# Changing an antibody interface against a Gnk2-homologous domain

The starting design was an antibody Fv modelled against a Gnk2-homologous domain-containing protein from Amygdaloideae.

Target: MFYMWNVQEVDDPMPFNAKVKELLSGLSTKASSNPKFYATGELELSSSETLYALTQCTWDLSSSNCKKCLDNAISELPNCCDAKRGGRVVGGSCNFRYELYPIVDP

Starting design: VH: QVQLQESGPELVKPGASVKISCKASGYTFTKHYMSWVKQSNGKSLEWIGIIYPKSGITNYNQKFKGKATLTVDQASSTAYMQLNSLTSEDSAVYYCVRLLYSSGSQEYWGQGTTLTVSS VL: DIVLTQSPSSIYASLGERVTLTCKASQDVFKDLNWFQQKPGKSPKTLIYRAKNLADGVPSRFSGGGSGQDYSLTISSLEFEDIGIYYCLQTFTYPLTFGGGTRLEIK

Numbering runs sequentially along each chain. Nothing was measured in a laboratory: the structures and the effect of every change were computed.

The Fv lay across two neighbouring parts of the target. On the first, heavy Lys54, Ser55 and Ile57 met a loop bearing Glu9, Asp11 and Asp12. Heavy Tyr33, Tyr52 and Tyr101 and light Tyr94 gathered around target Pro13 to Pro15, while light Phe30, Asp32 and Phe92 covered the helical face from Ala18 to Ser25. On the second part, heavy Ser103 and light Arg50 reached target Pro78, Asn79 and Asp82.

Each step was compared with the reference, the best design up to that point, which was replaced only when a variant ranked better.

## Step 1: heavy p.Ser103Glu and light p.Asp32Gln

Heavy Ser103, in CDR-H3, packed against and hydrogen-bonded to target Pro78 and Asn79. Light Asp32, in CDR-L1, formed a salt bridge with target Lys21. Replacing them with glutamate and glutamine was predicted to be severely damaging, and no reliable complex emerged. Glutamine cannot form the salt bridge, and glutamate may have been repelled by target Asp82, but the two effects could not be separated.

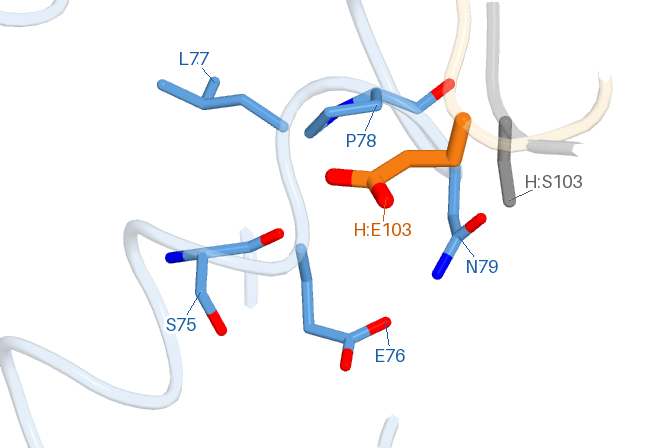
Heavy p.Ser103Glu, laid onto the earlier pose near target Ser75 to Asn79, with the old side chain gray, the new one orange and target residues blue. Dashes in these pictures mark polar contacts in a single prediction; the text follows the consensus of the predictions, so the two can differ.

## Step 2: heavy p.Ile57Thr

Heavy Ile57, in CDR-H2, rested against target Asp11 and Asp12. Threonine was predicted to be tolerated, with no gain. It touched only Asp12, and heavy Ser103 lost its hydrogen bond to target Asn79. A smaller branched side chain apparently sufficed in this setting.

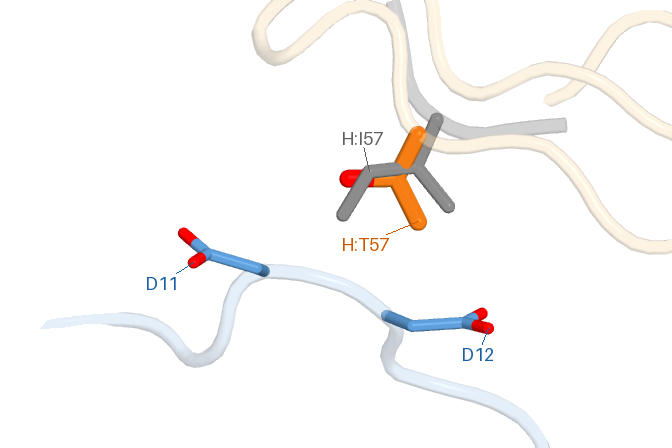
Heavy p.Ile57Thr beside target Asp11 and Asp12.

## Step 3: light p.Phe30Asn

Light Phe30, in CDR-L1, lay across target Lys21, Glu22 and Ser25. With asparagine, predicted affinity was far lower and the binding mode became uncertain. An aromatic ring can cover the hydrocarbon stems of lysine and glutamate, which a short polar amide probably could not.

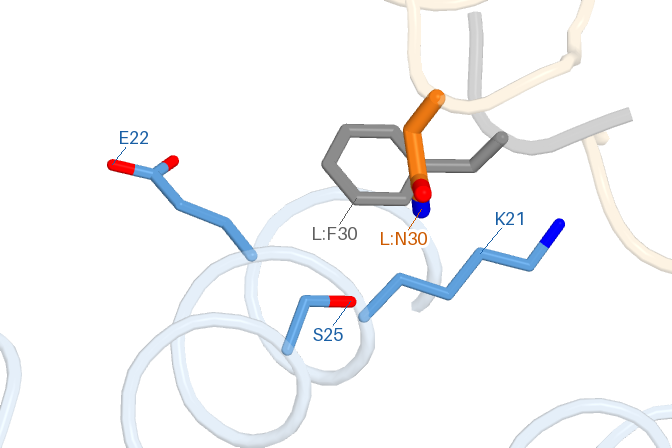
Light p.Phe30Asn beside target Lys21, Glu22 and Ser25.

## Step 4: heavy p.Ser103Arg

Heavy Ser103 touched target Pro78 and Asn79, bonding to the first through its backbone. The arginine variant was predicted to bind better and became the reference. Arg103 kept the backbone bond and the packing on Asn79 but added no contact. Its positive charge may have suited the neighbourhood of target Asp82, although no salt bridge appeared.

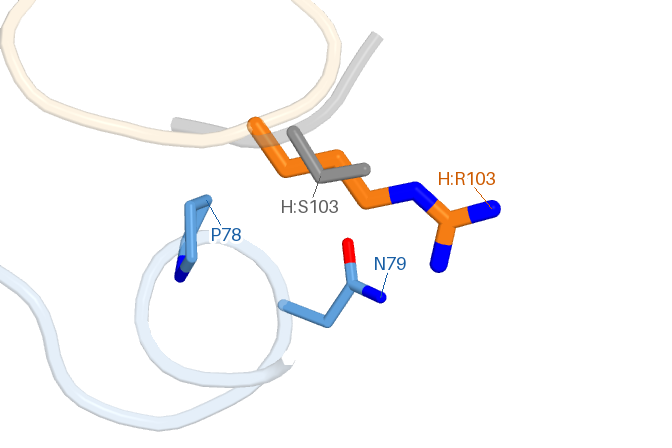
Heavy p.Ser103Arg beside target Pro78 and Asn79.

## Step 5: heavy p.Arg103Gly

Heavy Arg103 now held the backbone bond to target Pro78 and leaned on Asn79. Glycine ranked far worse, and the Fv could not be placed with confidence. Removing the side chain may have both sacrificed packing and made CDR-H3 too flexible.

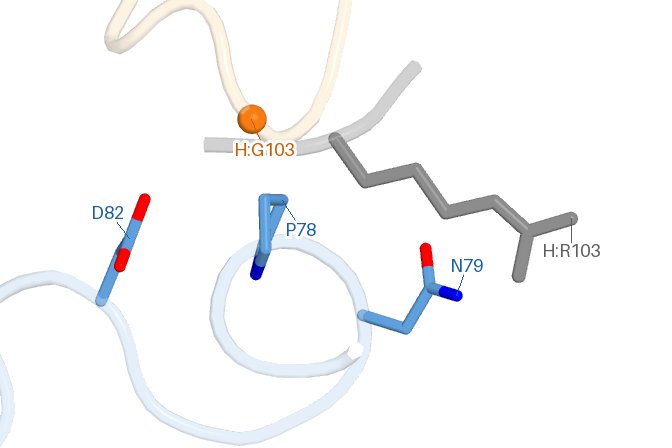
Heavy p.Arg103Gly, laid onto the earlier pose near target Pro78, Asn79 and Asp82.

## Step 6: light p.Arg50Lys

Light Arg50, in CDR-L2, packed on target Pro78 and formed a salt bridge with Asp82, close to the like charge of Lys21. Lysine was predicted to bind worse. It kept the bridge and packing and added a hydrogen bond to the Pro78 backbone. However, heavy Tyr101 lost contact with target Asp82, and heavy Arg103 lost its bond to Pro78. Conserving charge was seemingly not enough to preserve the neighbouring fit.

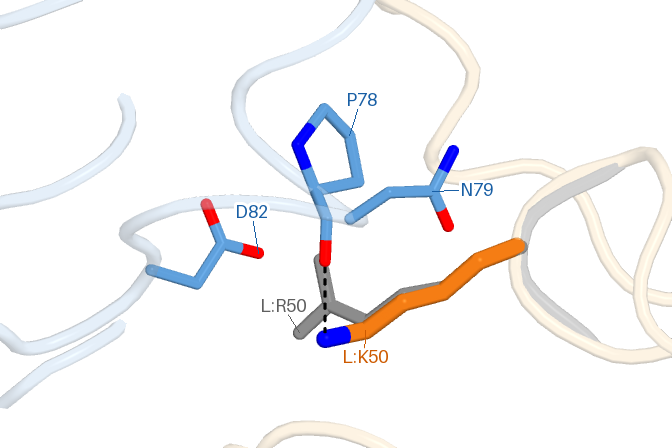
Light p.Arg50Lys near target Pro78, Asn79 and Asp82, with the old binder laid onto the new pose.

## Step 7: heavy p.Gly104Leu

Heavy Gly104, in CDR-H3, had no consistent contact with the target. Leucine left predicted affinity about level and was not retained. It reached target Pro78, while heavy Tyr33 lost its packing on Pro13, so one contact may have offset the other.

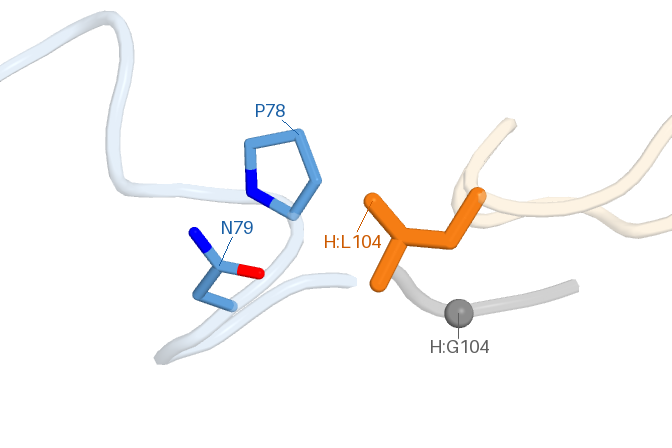
Heavy p.Gly104Leu beside target Pro78 and Asn79.

## Step 8: heavy p.Arg103Met

Heavy Arg103, with its contacts to target Pro78 and Asn79, was exchanged for methionine. The change was predicted to be damaging. Met103 packed on both residues but lacked the backbone hydrogen bond. Length alone evidently did not reproduce arginine's benefit, which may have depended on its charged tip.

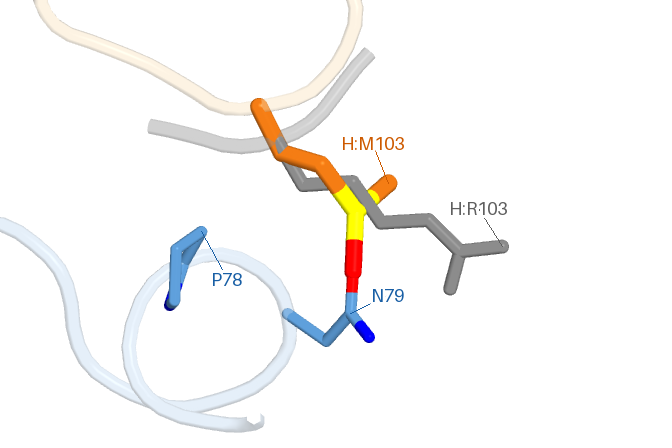
Heavy p.Arg103Met beside target Pro78 and Asn79.

## Step 9: heavy p.Lys54Arg and light p.Leu96Phe

In the reference, heavy Lys54 in CDR-H2 only grazed target Glu9, and light Leu96 in CDR-L3 only grazed Met14. Arginine and phenylalanine together ranked far worse, leaving no dependable model of the complex. Both are bulkier, so crowding was plausible, but neither could be singled out.

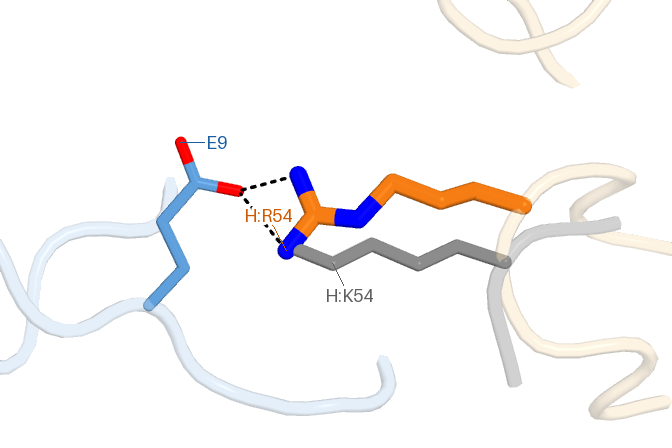
Heavy p.Lys54Arg beside target Glu9.

## Step 10: heavy p.Tyr101Met and p.Arg103Asn

Heavy Tyr101, in CDR-H3, packed on target Pro13, Asp82 and Ala83, hydrogen-bonded to Glu9 and made a backbone bond with Asn17. Heavy Arg103 met target Pro78 and Asn79. With methionine and asparagine in their places, predicted affinity was much lower. Met101 touched only target Met14, Asn103 scarcely reached Pro78, and heavy Asn59 lost a hydrogen bond to Asp12. The loop's hold had probably weakened, though each change's share was unknown.

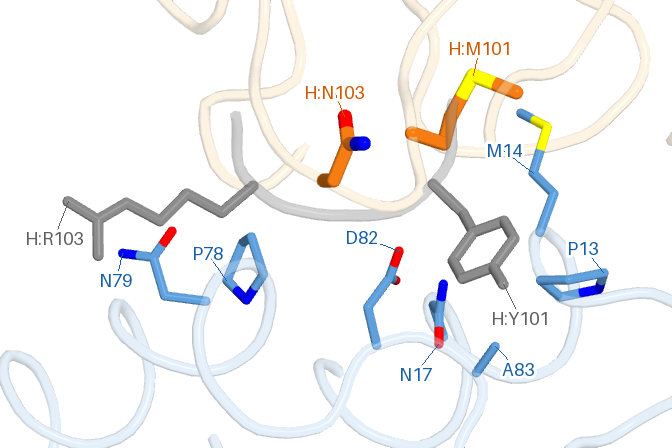
Heavy p.Tyr101Met and p.Arg103Asn among target Pro13, Met14, Asn17, Pro78, Asn79, Asp82 and Ala83.

## Step 11: heavy p.Ser55Thr and p.Gly104Leu

Heavy Ser55, in CDR-H2, touched target Asp11 and hydrogen-bonded to its backbone, while heavy Gly104 made no lasting contact. The pair of changes was predicted to be advantageous, and both entered the reference. Thr55 preserved serine's contacts and Leu104 packed on target Pro78, although heavy Tyr33 left Pro13 and heavy Arg103 lost its backbone bond. Since leucine alone had been neutral, the gain probably came from threonine or from the combination. Threonine's extra methyl group may have steadied the loop.

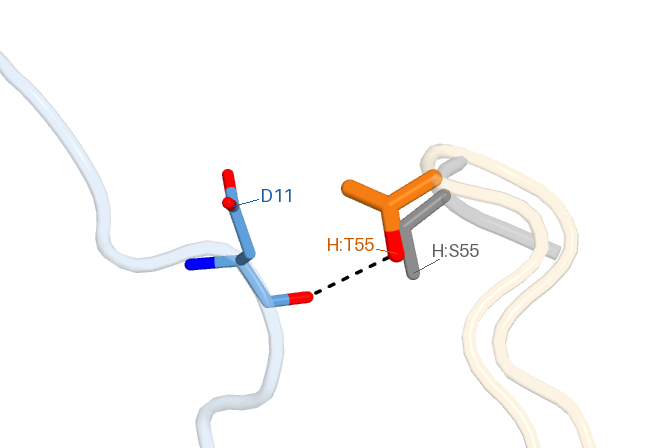
Heavy p.Ser55Thr beside target Asp11.

## Step 12: heavy p.His32Phe

Heavy His32, in CDR-H1, did not regularly touch the target. Phenylalanine ranked about the same, so histidine stayed. The new ring also remained clear of the target, which likely explained the indifference.

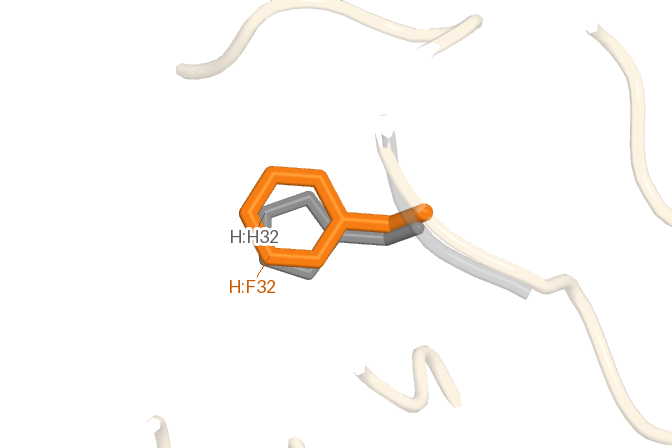
Heavy p.His32Phe, with no target residue close enough to draw.

## Step 13: heavy p.Ile57His

Heavy Ile57 still packed on target Asp11 and Asp12. The histidine variant was predicted to bind far worse and found no convincing pose. A flat polar ring may have fitted poorly where branched side chains had been accommodated.

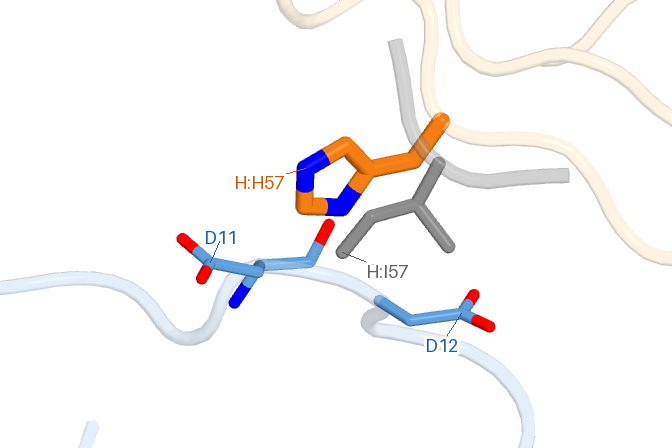
Heavy p.Ile57His beside target Asp11 and Asp12.

## Step 14: heavy p.Leu99Ile

Heavy Leu99, in CDR-H3, brushed target Met14. Isoleucine ranked better and was carried into the reference. It touched Met14 just as lightly, so the contacts did not explain the gain. Branching nearer the backbone may have helped to shape the loop.

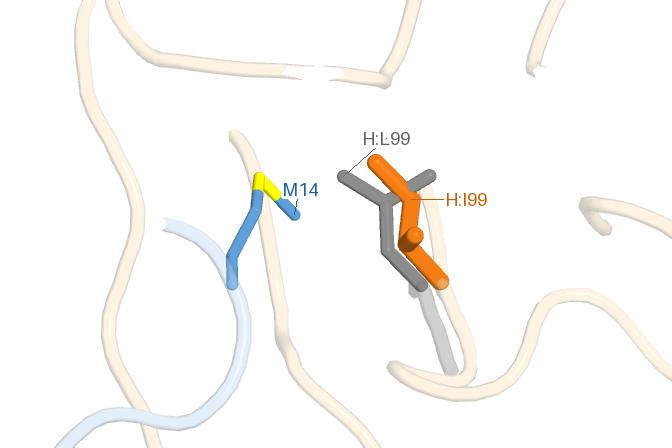
Heavy p.Leu99Ile beside target Met14.

## Step 15: heavy p.His32Phe and p.Ile57Thr

Heavy His32 remained away from the target, and heavy Ile57 lay on target Asp11 and Asp12. Phenylalanine and threonine together were predicted to be highly damaging, with no trustworthy pose. Each had been tolerated in an earlier design, so either they interfered with each other or the altered reference no longer accepted one.

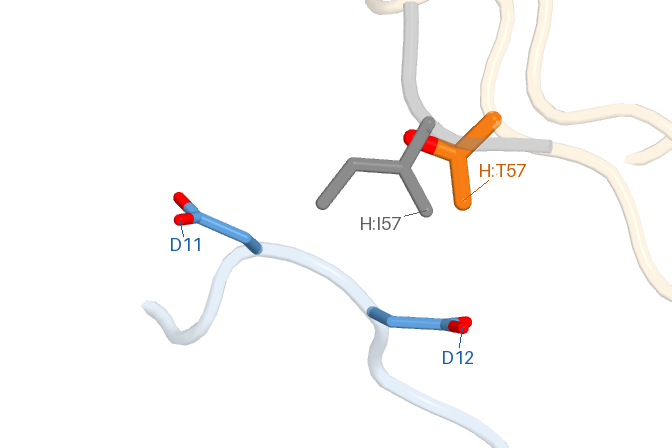
Heavy p.Ile57Thr, one of the two changes, beside target Asp11 and Asp12.

## Step 16: heavy p.Ile57Thr

Heavy Ile57, against target Asp11 and Asp12, was now replaced on its own. Predicted affinity was far lower, so this change could account for the previous result. Thr57 touched only Asp12, just as in step 2, and the contacts did not explain the different outcomes. One of the intervening changes, perhaps nearby heavy Thr55, may have made isoleucine's packing more important.

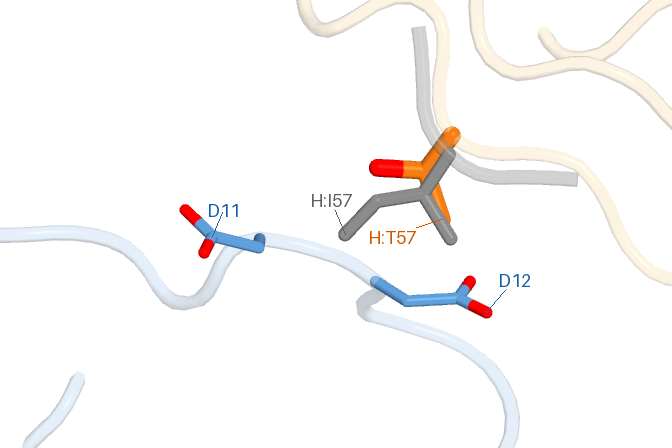
Heavy p.Ile57Thr alone, beside target Asp11 and Asp12.

## Step 17: heavy p.Tyr101Ser

Heavy Tyr101 spanned target Pro13, Asp82 and Ala83. Serine ranked far worse. It kept only the Pro13 contact, although light Arg50 gained packing on target Pro78. Like methionine earlier, serine failed to reach Asp82 and Ala83, suggesting that the tyrosine ring linked the two parts of the site.

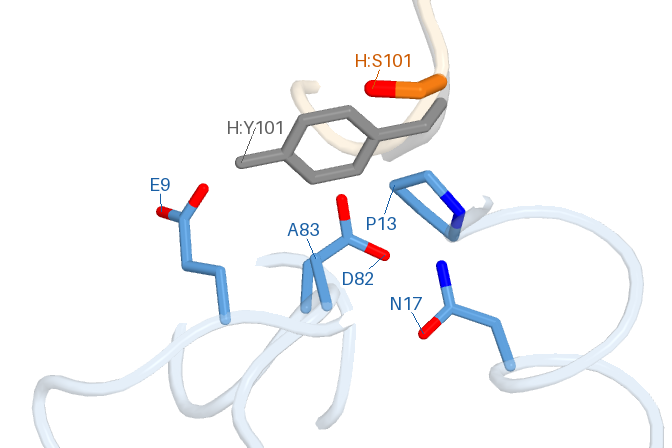
Heavy p.Tyr101Ser among target Glu9, Pro13, Asn17, Asp82 and Ala83.

## The resulting design

The best design was the reference set in step 14, carrying heavy p.Ser55Thr, p.Leu99Ile, p.Ser103Arg and p.Gly104Leu. It ranked far better than the start, and its interface was predicted with confidence.

Final design: VH: QVQLQESGPELVKPGASVKISCKASGYTFTKHYMSWVKQSNGKSLEWIGIIYPKTGITNYNQKFKGKATLTVDQASSTAYMQLNSLTSEDSAVYYCVRILYSRLSQEYWGQGTTLTVSS VL: DIVLTQSPSSIYASLGERVTLTCKASQDVFKDLNWFQQKPGKSPKTLIYRAKNLADGVPSRFSGGGSGQDYSLTISSLEFEDIGIYYCLQTFTYPLTFGGGTRLEIK

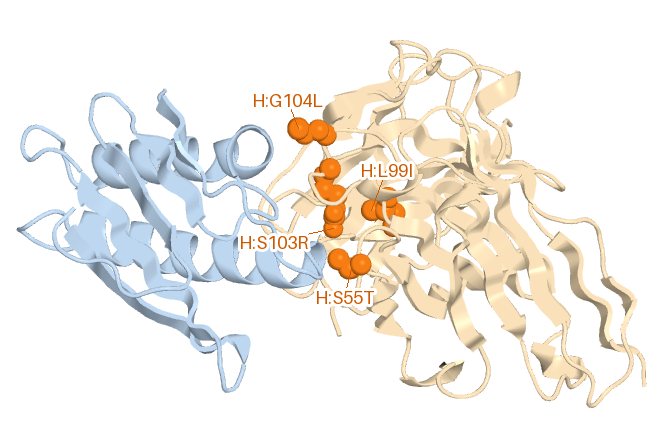
The final complex, with the target pale blue, the binder pale orange and side chains that differ from the start as orange spheres.

## What the target wants from a binder

The predictions favored large aromatic side chains at two places: heavy Tyr101 between target Pro13 and Asp82/Ala83, and light Phe30 across Lys21 to Ser25. At the acidic loop, they favored heavy Ile57 on target Asp11 and Asp12, with a small hydroxyl-bearing residue at heavy 55 bonding to the Asp11 backbone.

Other contacts held in the final model without being tested singly. Heavy Tyr33, heavy Asn59 and light Tyr94 hydrogen-bonded to target Asp12, and heavy Tyr52 and light Phe92 supplied aromatic packing. Heavy Lys54 and light Asp32 paired with target Glu9 and Lys21, respectively.

Near target Pro78, the predictions favored arginine at heavy 103 and light 50, although neither kept a steady contact in the final model, and they accommodated leucine at heavy 104. Isoleucine was preferred to leucine at heavy 99. They disfavored small polar replacements for heavy Tyr101 or light Phe30, glycine or methionine at heavy 103, lysine at light 50, and histidine at heavy 57. Threonine at heavy 57 was also disfavored in the improved design, so a change tolerated once needed testing again after other positions had changed.